The target is the DNA-binding protein H-NS-like C-terminal domain-containing protein from Ralstonia.

Target sequence: MFLSRTVLRQTRQAYDTHDMKEGQQPDPGREAAIDWIQEQMETYGLTVEDLQALGCFDAPPKPAAPVYMNAAGQVWDGTGVMPDWLQRAVNAGQSIEHFRVN

Starting binder sequence: SSYLEEALSLIARIAAEDPQIEGFYRPIARVYEKAEAAGSEEEIREKLSPAERFLLPILKRLAGVAAEEGLSEEEKLRRIRDFFRTLIDELQ

Folding the sequences together gives this model.
Amino acid sequence: MFLSRTVLRQTRQAYDTHDMKEGQQPDPGREAAIDWIQEQMETYGLTVEDLQALGCFDAPPKPAAPVYMNAAGQVWDGTGVMPDWLQRAVNAGQSIEHFRVN
Amino acid sequence: SSYLEEALSLIARIAAEDPQIEGFYRPIARVYEKAEAAGSEEEIREKLSPAERFLLPILKRLAGVAAEEGLSEEEKLRRIRDFFRTLIDELQ
């Protein structure tokens, strides 16, 4: 596995350098970063599966739904028809963001 | 604040725009919290898995970018983004 991965990486790296056409120059910092990353993975005995187990490739969590609340403790999650209490406040000129608690 | 915290802040801003980098931000932030809670290197080793121990050197390297004299915030962001792009490419 490591030998196949190393060969593919070297081949891809050469092709990537060949494809840099618009005046972008090779970045010595990138090559140093590659060497450093490989050294760290060998030092810690790391595999991609270990990083997967940490969640490094997981989809990002969904943002929390907004919560709007009035002084009486009535709530709205921002979906569907606007509640009467909020509609009345908006009709009176208040921003709905005034009621957002999160 | 420390350069480690500055680096985390910069990573968080990049992660807000890049889901692949966001995937690394969450575990890195968790590792930082564990390392800050530890009183010694030995306690850190006991609290961190081998994979988590790898993430701490990454944060320290990027704190070095945050600490470098003469870099604008934009250049710090670019270098941190480039590092994560390189890391992700090497893992695929």

Every structure and every verdict on binding here is a computed prediction, and none has been measured.

## Step 1: T86W and Q92D

We begin with T86W and Q92D in the binder, a pair that is computed to be unfavorable. In the starting design, T86 sits on helix 5, where it hydrogen-bonds to the target's R30 and rests against both R30 and I34. Q92, the binder's last residue, has no lasting contact with the target.

The variant cannot be placed on the target with confidence, so we have no new contacts to read. Tryptophan removes threonine's hydroxyl and may be too large for the space, but we cannot separate its effect from that of the added charge at 92. We keep the starting design as the parent sequence, the best so far and the one we mutate next.

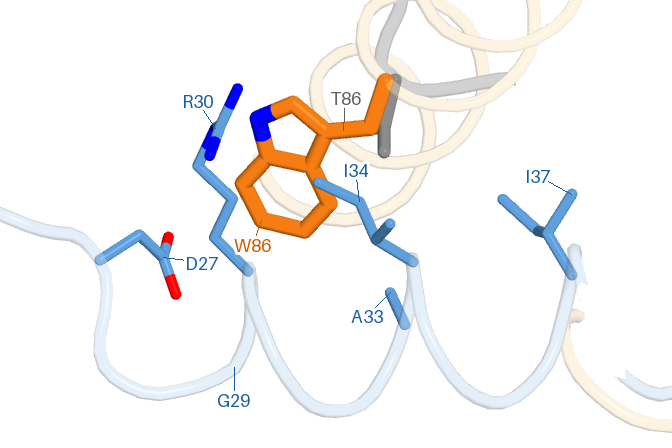
T86W near the target's R30, A33 and I34, with the old side chain in gray, the new one in orange and target residues in blue. Each close-up shows one of several predicted models, with close polar atoms joined by dashes; only those that persist from model to model count as bonds in the text.

## Step 2: P27W and R61W

Next come two tryptophans, P27W and R61W, and together they are computed to be unfavorable. The binder's P27, on helix 2, lies against the target's L54 and C56, while its R61, on helix 4, lies against the target's W36.

Again no reliable complex emerges. A large ring can add buried surface only where there is room for it, and either of these could be crowding a site that is already filled. Neither is kept.

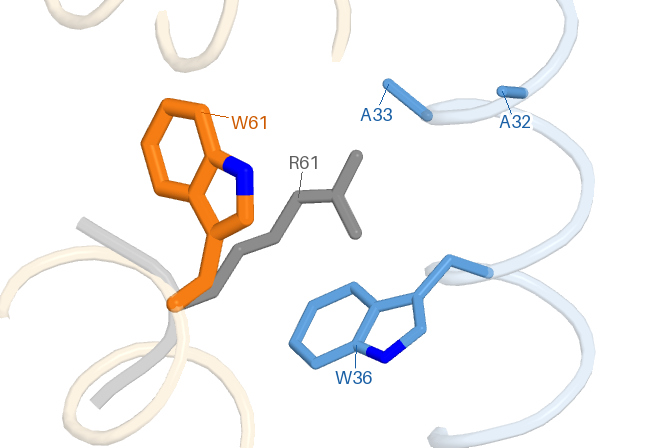
R61W laid onto the parent's pose, beside the target's A32, A33 and W36.

## Step 3: F24K

On its own, F24K is computed to be unfavorable. The binder's F24 extends from helix 2 onto C56 and F57, which lie in a target loop. With lysine there, the model finds no dependable binding arrangement.

The likely reason is that a flat, nonpolar ring suits cysteine and phenylalanine, whereas lysine brings a flexible chain and a charge that is costly to bury. F24 stays.

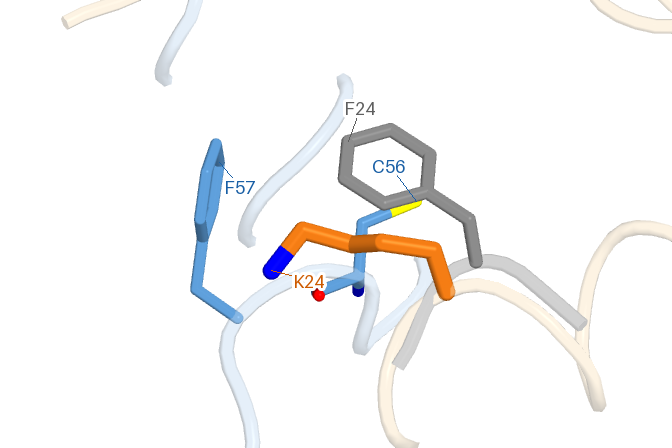
F24K laid onto the parent's pose, next to the target's C56 and F57.

## Step 4: G23Y

Moving one residue back along helix 2, we find that G23Y is computed to be unfavorable. The binder's G23 only grazes the target's G55, C56 and D58, and the tyrosine variant has no trustworthy placement.

A faint contact need not mean spare room. Glycine may be what lets the target's loop come this close, in which case a tyrosine would stand in its way. The parent sequence keeps its glycine.

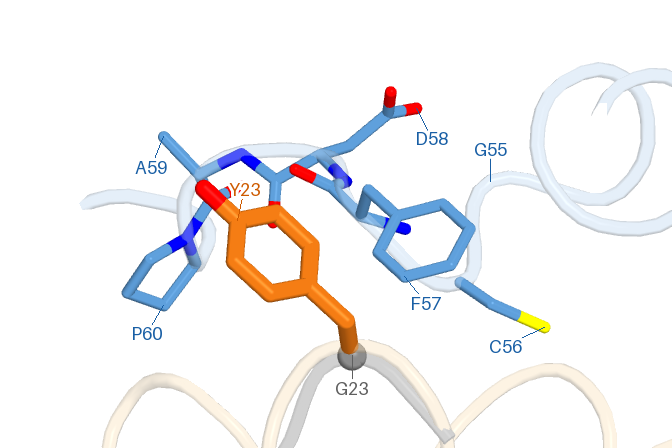
G23Y laid onto the parent's pose, along the target's loop from G55 to P60.

## Step 5: R61D and F83L

The combination of R61D and F83L is computed to be unfavorable. Both original binder residues touch the target's W36: R61 from helix 4, and F83 from helix 5, where it also meets I37.

The variant's position on the target is too uncertain to interpret. Aspartate lacks arginine's long reach and reverses its charge, and leucine offers less surface than phenylalanine, so either could leave W36 poorly covered. Both mutations are dropped.

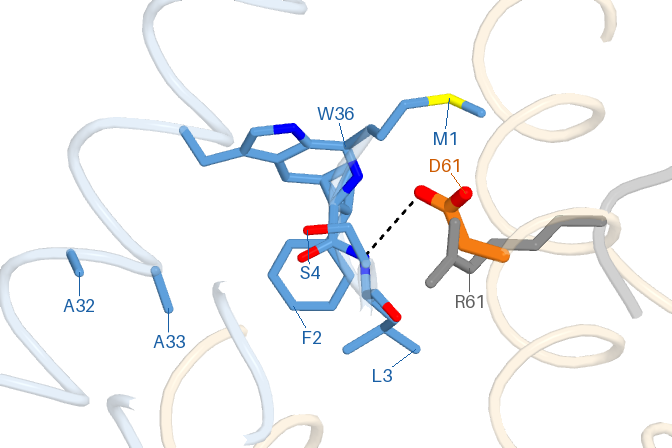
R61D with the target's A32, A33 and W36, and its N-terminal residues M1 to S4.

## Step 6: T86R and E90L

Back on helix 5, we pair T86R with E90L, and the result is computed to be unfavorable. The parent's T86 hydrogen-bonds to the target's R30, and both T86 and E90 lean on the target's I34.

This variant also lacks a convincing complex. Arginine at 86 would put a positive charge beside the target's R30, and like tryptophan it is much larger than threonine. That hints at a preference for a small polar residue, although neither replacement is tested alone. The parent sequence is unchanged.

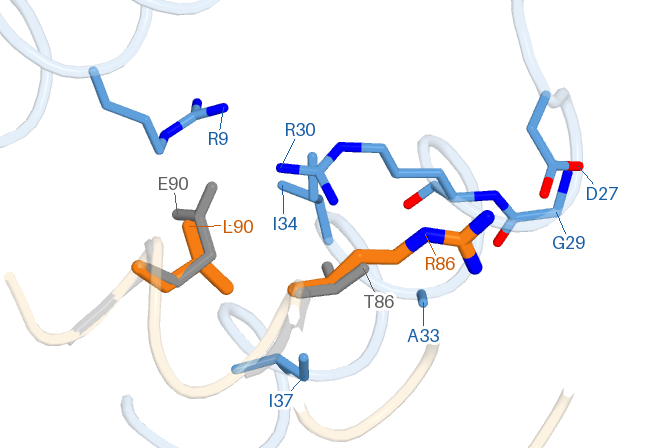
T86R and E90L laid onto the parent's pose, near the target's R30, A33, I34 and I37.

## Step 7: P27V

The single mutation P27V is computed to be strongly favorable. Where the binder's proline touches the target's L54 and C56, valine touches both and adds G55.

The neighbors respond too. The binder's F24 gains a backbone-to-backbone hydrogen bond with the target's C56, and its R26 bonds to the backbone of the target's A59. On helix 4, A51 trades the target's D50 for L46, and L55 lets go of the target's L54.

Valine supplies a compact nonpolar side chain and restores the backbone NH that proline lacks, which plausibly lets helix 2 settle more closely against the loop. This variant becomes the parent sequence.

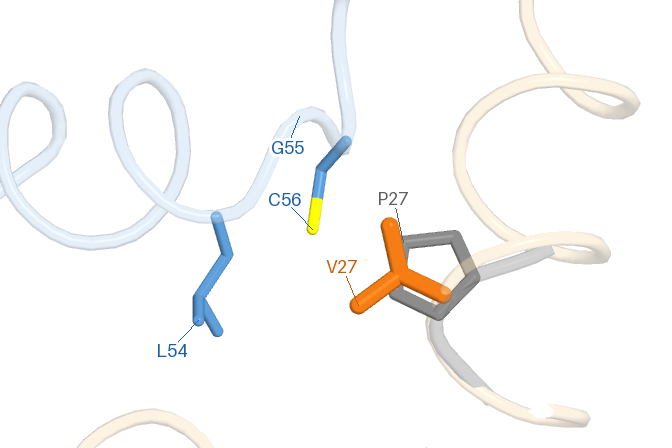
P27V against the target's L54, G55 and C56.

## Step 8: V27P and E90L

Restoring proline with V27P while adding E90L is computed to be strongly unfavorable. Binder position 27 loses the target's G55. The backbone bond between the binder's F24 and the target's C56 disappears, as do the bonds from the binder's R26 to the backbone at D58 and A59. The binder's L55 regains the target's L54.

At 90, the parent's glutamate touches the target's I34 and hydrogen-bonds to Q38. Leucine keeps I34 and reaches I37, but cannot form that bond. Since much of the previous step is undone, proline is the natural suspect, though leucine may contribute. We stay with V27 and E90.

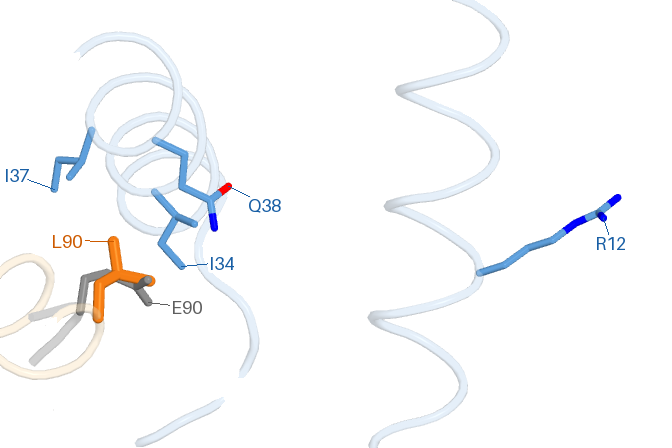
E90L among the target's R12, I34, I37 and Q38.

## Step 9: V27A

Trimming the same position with V27A is computed to be unfavorable. Valine sits against the target's L54, G55 and C56, whereas alanine merely brushes L54 and C56. The binder's L55 picks up those two target residues, but its R26 loses the bond to the D58 backbone and its A51 loses the target's L46.

Alanine has a backbone NH too, so removing proline is probably not the whole explanation for valine's advantage. In this background, the branched side chain seems to fill useful space. V27 is retained.

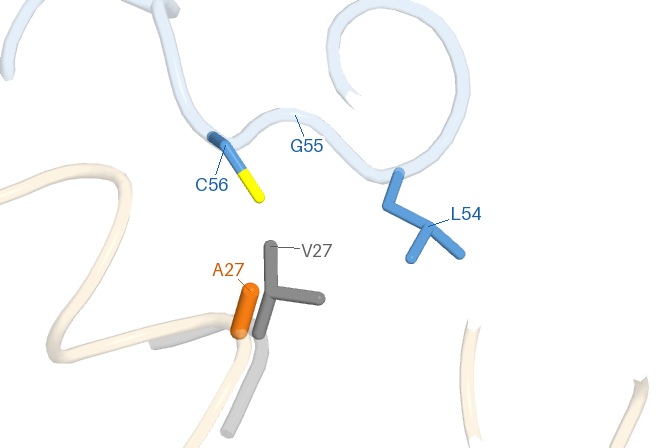
V27A beside the target's L54, G55 and C56.

## Step 10: V27P and P57A

Now V27P is paired with P57A, and this combination is computed to be favorable. Proline at binder position 27 touches only the target's C56, and F24 loses its backbone bond to that residue. On helix 4, the binder's P57 meets the target's W36 and Y44, while alanine keeps only W36.

Elsewhere on helix 4, P50 gains the target's Y44, L55 gains the target's L54 and C56, and A51 gives up L46. These contacts alone do not explain the improvement. Proline interrupts a helix's hydrogen bonding, so alanine may let helix 4 take a more regular shape and seat itself better.

Both mutations go into the new parent sequence. With P27 restored, it differs from the starting design only by P57A, so its gain over the start belongs to that mutation.

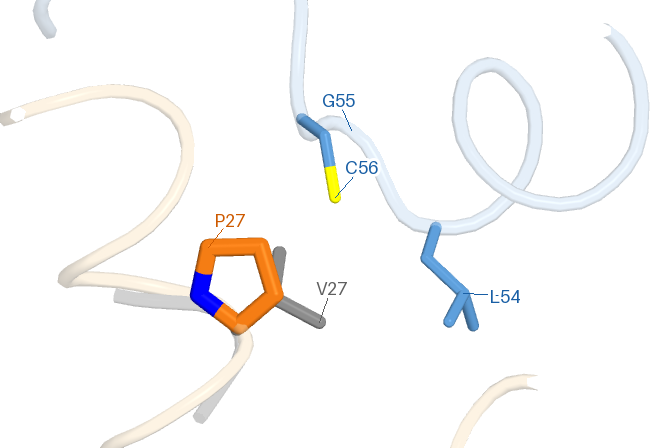
V27P with the target's L54, G55 and C56.

## Step 11: I14L and F24W

Together, I14L and F24W are computed to be neutral. Binder position 14, on helix 1, has no lasting target contact as either residue. Tryptophan at 24 keeps the target's C56 and F57 and extends to L51.

Meanwhile the binder's L91 loses the target's V48, L51 and F57 and moves to I37, and the binder's Q92 picks up F57. The larger ring appears to take over surface that L91 already covers, with little net benefit. Neither mutation is adopted.

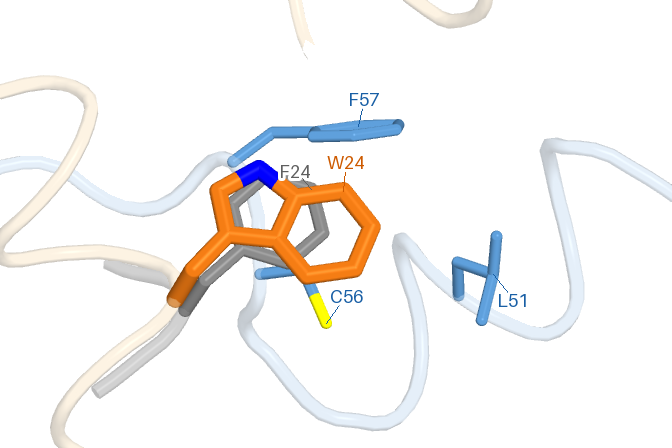
F24W against the target's L51, C56 and F57.

## Step 12: I14L and L62N

With L62N as its partner, I14L gives a variant that is also computed to be neutral. Neither binder position, 14 on helix 1 or 62 on helix 4, holds a contact with the target before or after. The binder's E90 loses its hydrogen bond to the target's Q38, at no apparent cost.

Distance from the interface probably explains the tolerance, although it tells us little about what a polar asparagine does to the binder's own stability. The parent sequence stands.

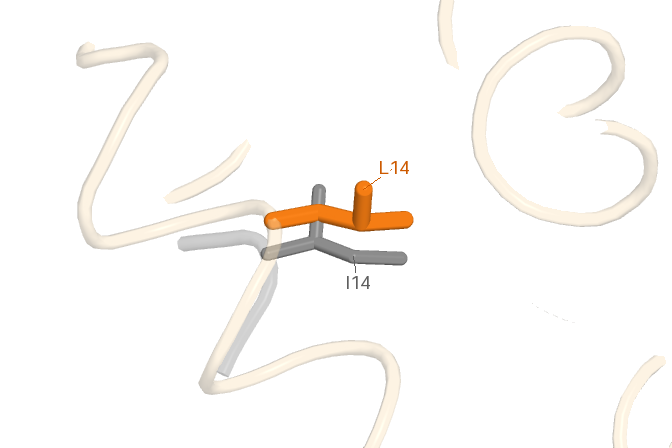
I14L, with no target residue near enough to be drawn.

## Step 13: R53L and L55T

Two mutations on helix 4, R53L and L55T, are computed to be strongly unfavorable. Leucine at binder position 53 still meets the target's Y44, as arginine does. At 55, the parent's leucine rests on the target's L54 and C56, but threonine hardly reaches them. Over on helix 2, E22 loses the target's P60 and R26 loses P61.

The contacts point toward L55T, since a shorter, more polar side chain would cover this nonpolar patch poorly. That remains an inference, because arginine's charge is removed at the same time. We keep R53 and L55.

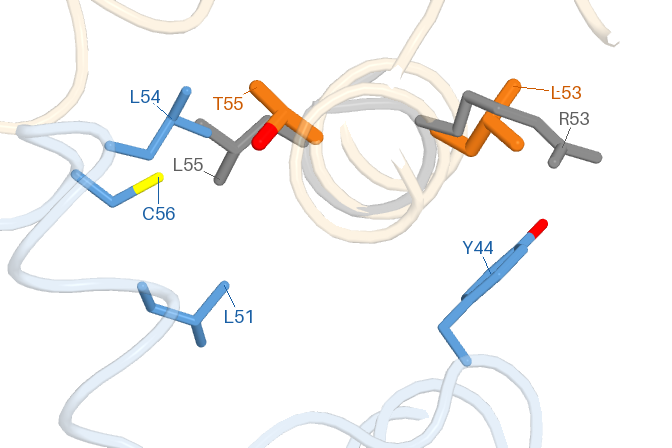
L55T and R53L near the target's Y44, L51, L54 and C56.

## Step 14: F24W and A37K

When F24W is combined with A37K, the effect is computed to be neutral. Binder position 37, on helix 2, stays clear of the target as alanine or lysine. W24 again adds the target's L51 to C56 and F57, while the binder's L91 loses V48 and L51 and its Q92 gains F57. The bond from the binder's E90 to the target's Q38 is also lost.

The new charge has no target partner, and the ring seems only to redistribute contacts. Neither is carried forward.

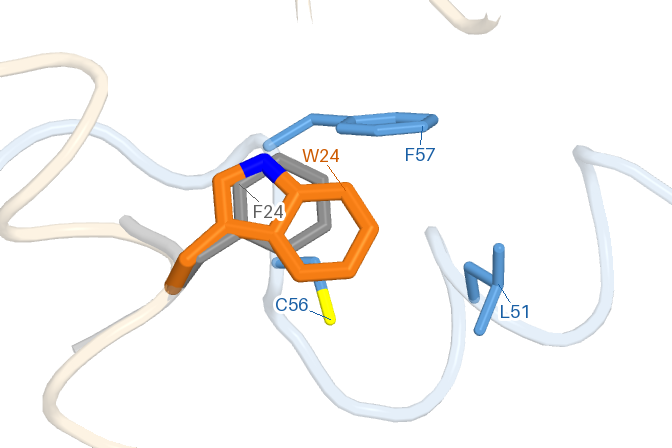
F24W beside the target's L51, C56 and F57.

## Step 15: F24W

Taken alone, F24W is computed to be neutral. The binder's tryptophan covers the target's L51 as well as C56 and F57. The binder's L91 shifts from V48 and L51 to I37, its Q92 gains F57, and its E22 loses P60.

We can now attribute the exchange with L91 to tryptophan itself. Set beside the lysine result, this suggests that position 24 suits an aromatic ring, and that phenylalanine is already large enough. F24 remains.

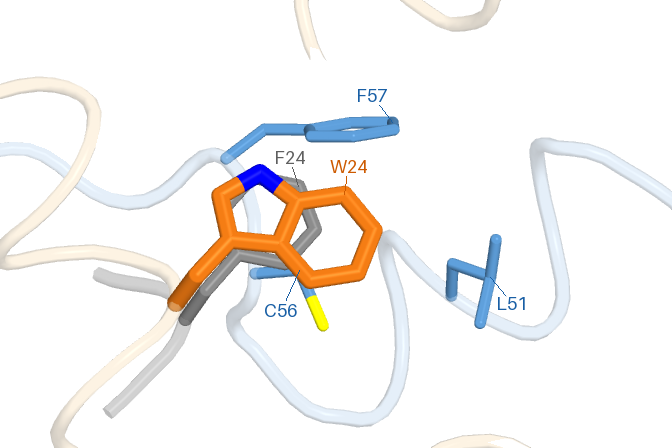
F24W with the target's L51, C56 and F57.

## Step 16: E90L

By itself, E90L is computed to be neutral. On the binder's helix 5, leucine gives up glutamate's hydrogen bond to the target's Q38, keeps I34, and adds T11 and I37. Extra nonpolar contact may roughly offset the lost bond.

This strengthens the suspicion that the partner mutations drove the losses in steps 6 and 8, although those steps have different parent sequences. E90 stays.

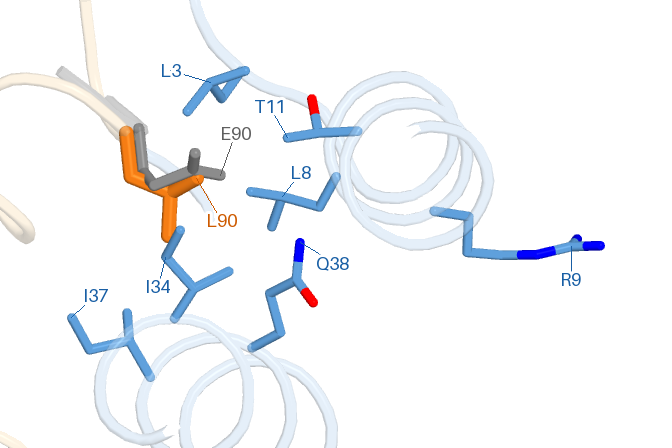
E90L near the target's R9, T11, I34, I37 and Q38.

## Step 17: G70S

In the loop between the binder's helices 4 and 5, G70S is computed to be neutral. Neither glycine nor serine holds a contact with the target. The binder's E90 gains a contact with the target's R9, with no obvious link to the mutation.

The loop appears to accept a small side chain without benefiting from it, and we keep the glycine.

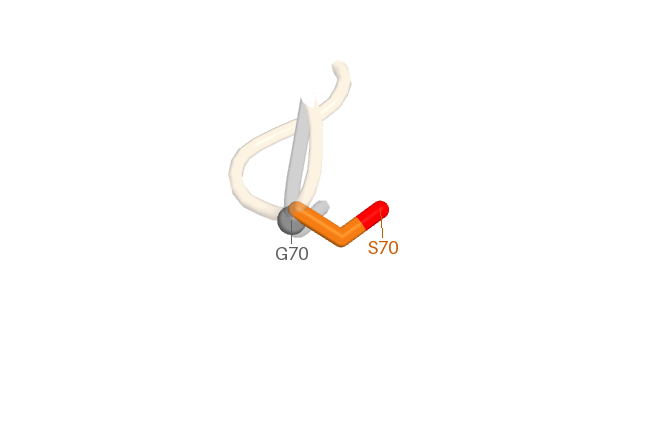
G70S, with no target residue within drawing range.

## Step 18: F24W and G70S

Putting F24W and G70S together is computed to be neutral, as each is separately. The binder's S70 stays away from the target. Its W24 adds the target's L51 to C56 and F57, while L91 loses V48, L51 and F57, and Q92 gains F57.

There is no sign that the mutations help each other, and the parent sequence is unchanged.

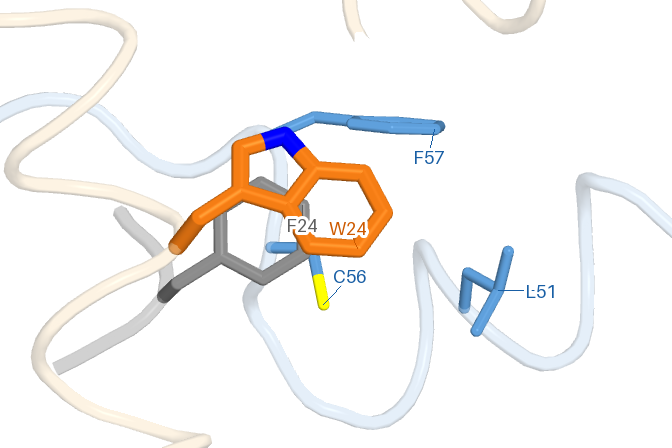
F24W next to the target's L51, C56 and F57.

## Step 19: L4M and F24W

The pairing of L4M with F24W is computed to be neutral. Binder position 4, on helix 1, has no lasting target contact as leucine or methionine. W24 once more reaches the target's L51 alongside C56 and F57, as the binder's L91 loses V48 and L51. The binder's Q92 gains F57, and its E90 loses the bond to Q38.

A conservative swap away from the interface seems to leave tryptophan's even trade intact. Neither mutation is kept.

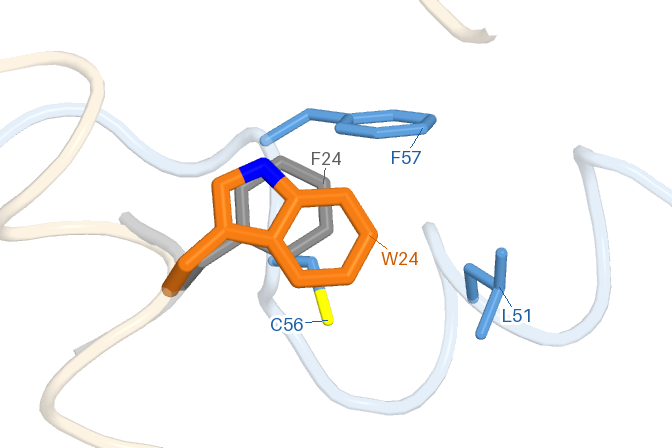
F24W alongside the target's L51, C56 and F57.

## What this target wants from a binder

The best design overall comes from step 10 and differs from the start only by P57A. It is computed to be strongly favorable relative to the start, with a confidently modelled interface.

Final binder sequence: SSYLEEALSLIARIAAEDPQIEGFYRPIARVYEKAEAAGSEEEIREKLSPAERFLLAILKRLAGVAAEEGLSEEEKLRRIRDFFRTLIDELQ

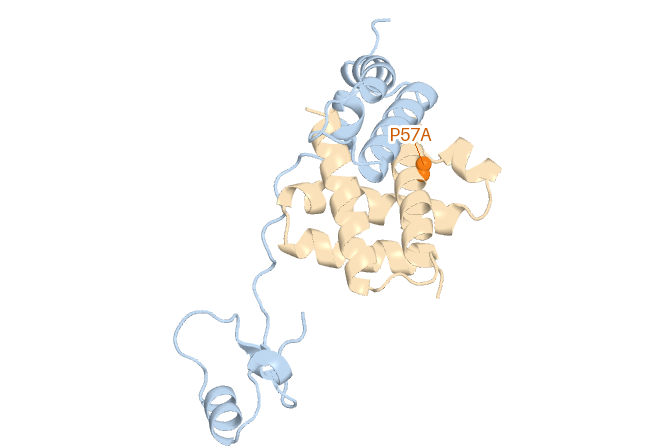
The whole final complex, with the target in pale blue, the binder in pale orange and the side chain that differs from the start as orange spheres.

The predictions favor a largely nonpolar interface with polar contacts at its edges. On the binder's helix 4, F54 covers the target's Q40, M41, Y44, L46 and L51, and L55 covers the target's L54 and C56. The binder's A57, I58, R61 and F83 gather around the target's W36. On helix 5, L87 meets the target's I37, and L91 spans the target's M41, V48, L51 and F57. At the edge, the binder's T86 hydrogen-bonds to the target's R30, and D89 forms a salt bridge with it. Several of these, including F54 and L91, are never mutated, so their roles rest on modelled contacts alone.

Along the target's loop, the predictions favor glycine at binder position 23 and an aromatic ring at 24, while the binder's R26 and R30 bond to the target's backbone at A59 and L54. They favor alanine over proline at binder position 57. When P57 is present, valine is preferred at 27, but valine together with A57 is untested. Position 90 accepts glutamate or leucine, and the mutations away from the interface bring no predicted gain.

The predictions argue against bulk at binder position 23 and a positive charge at 24. Less firmly, because these mutations come in pairs, they also discourage large residues at 27 and 86, a short polar residue at 55, and replacing R61 or F83 beside the target's W36.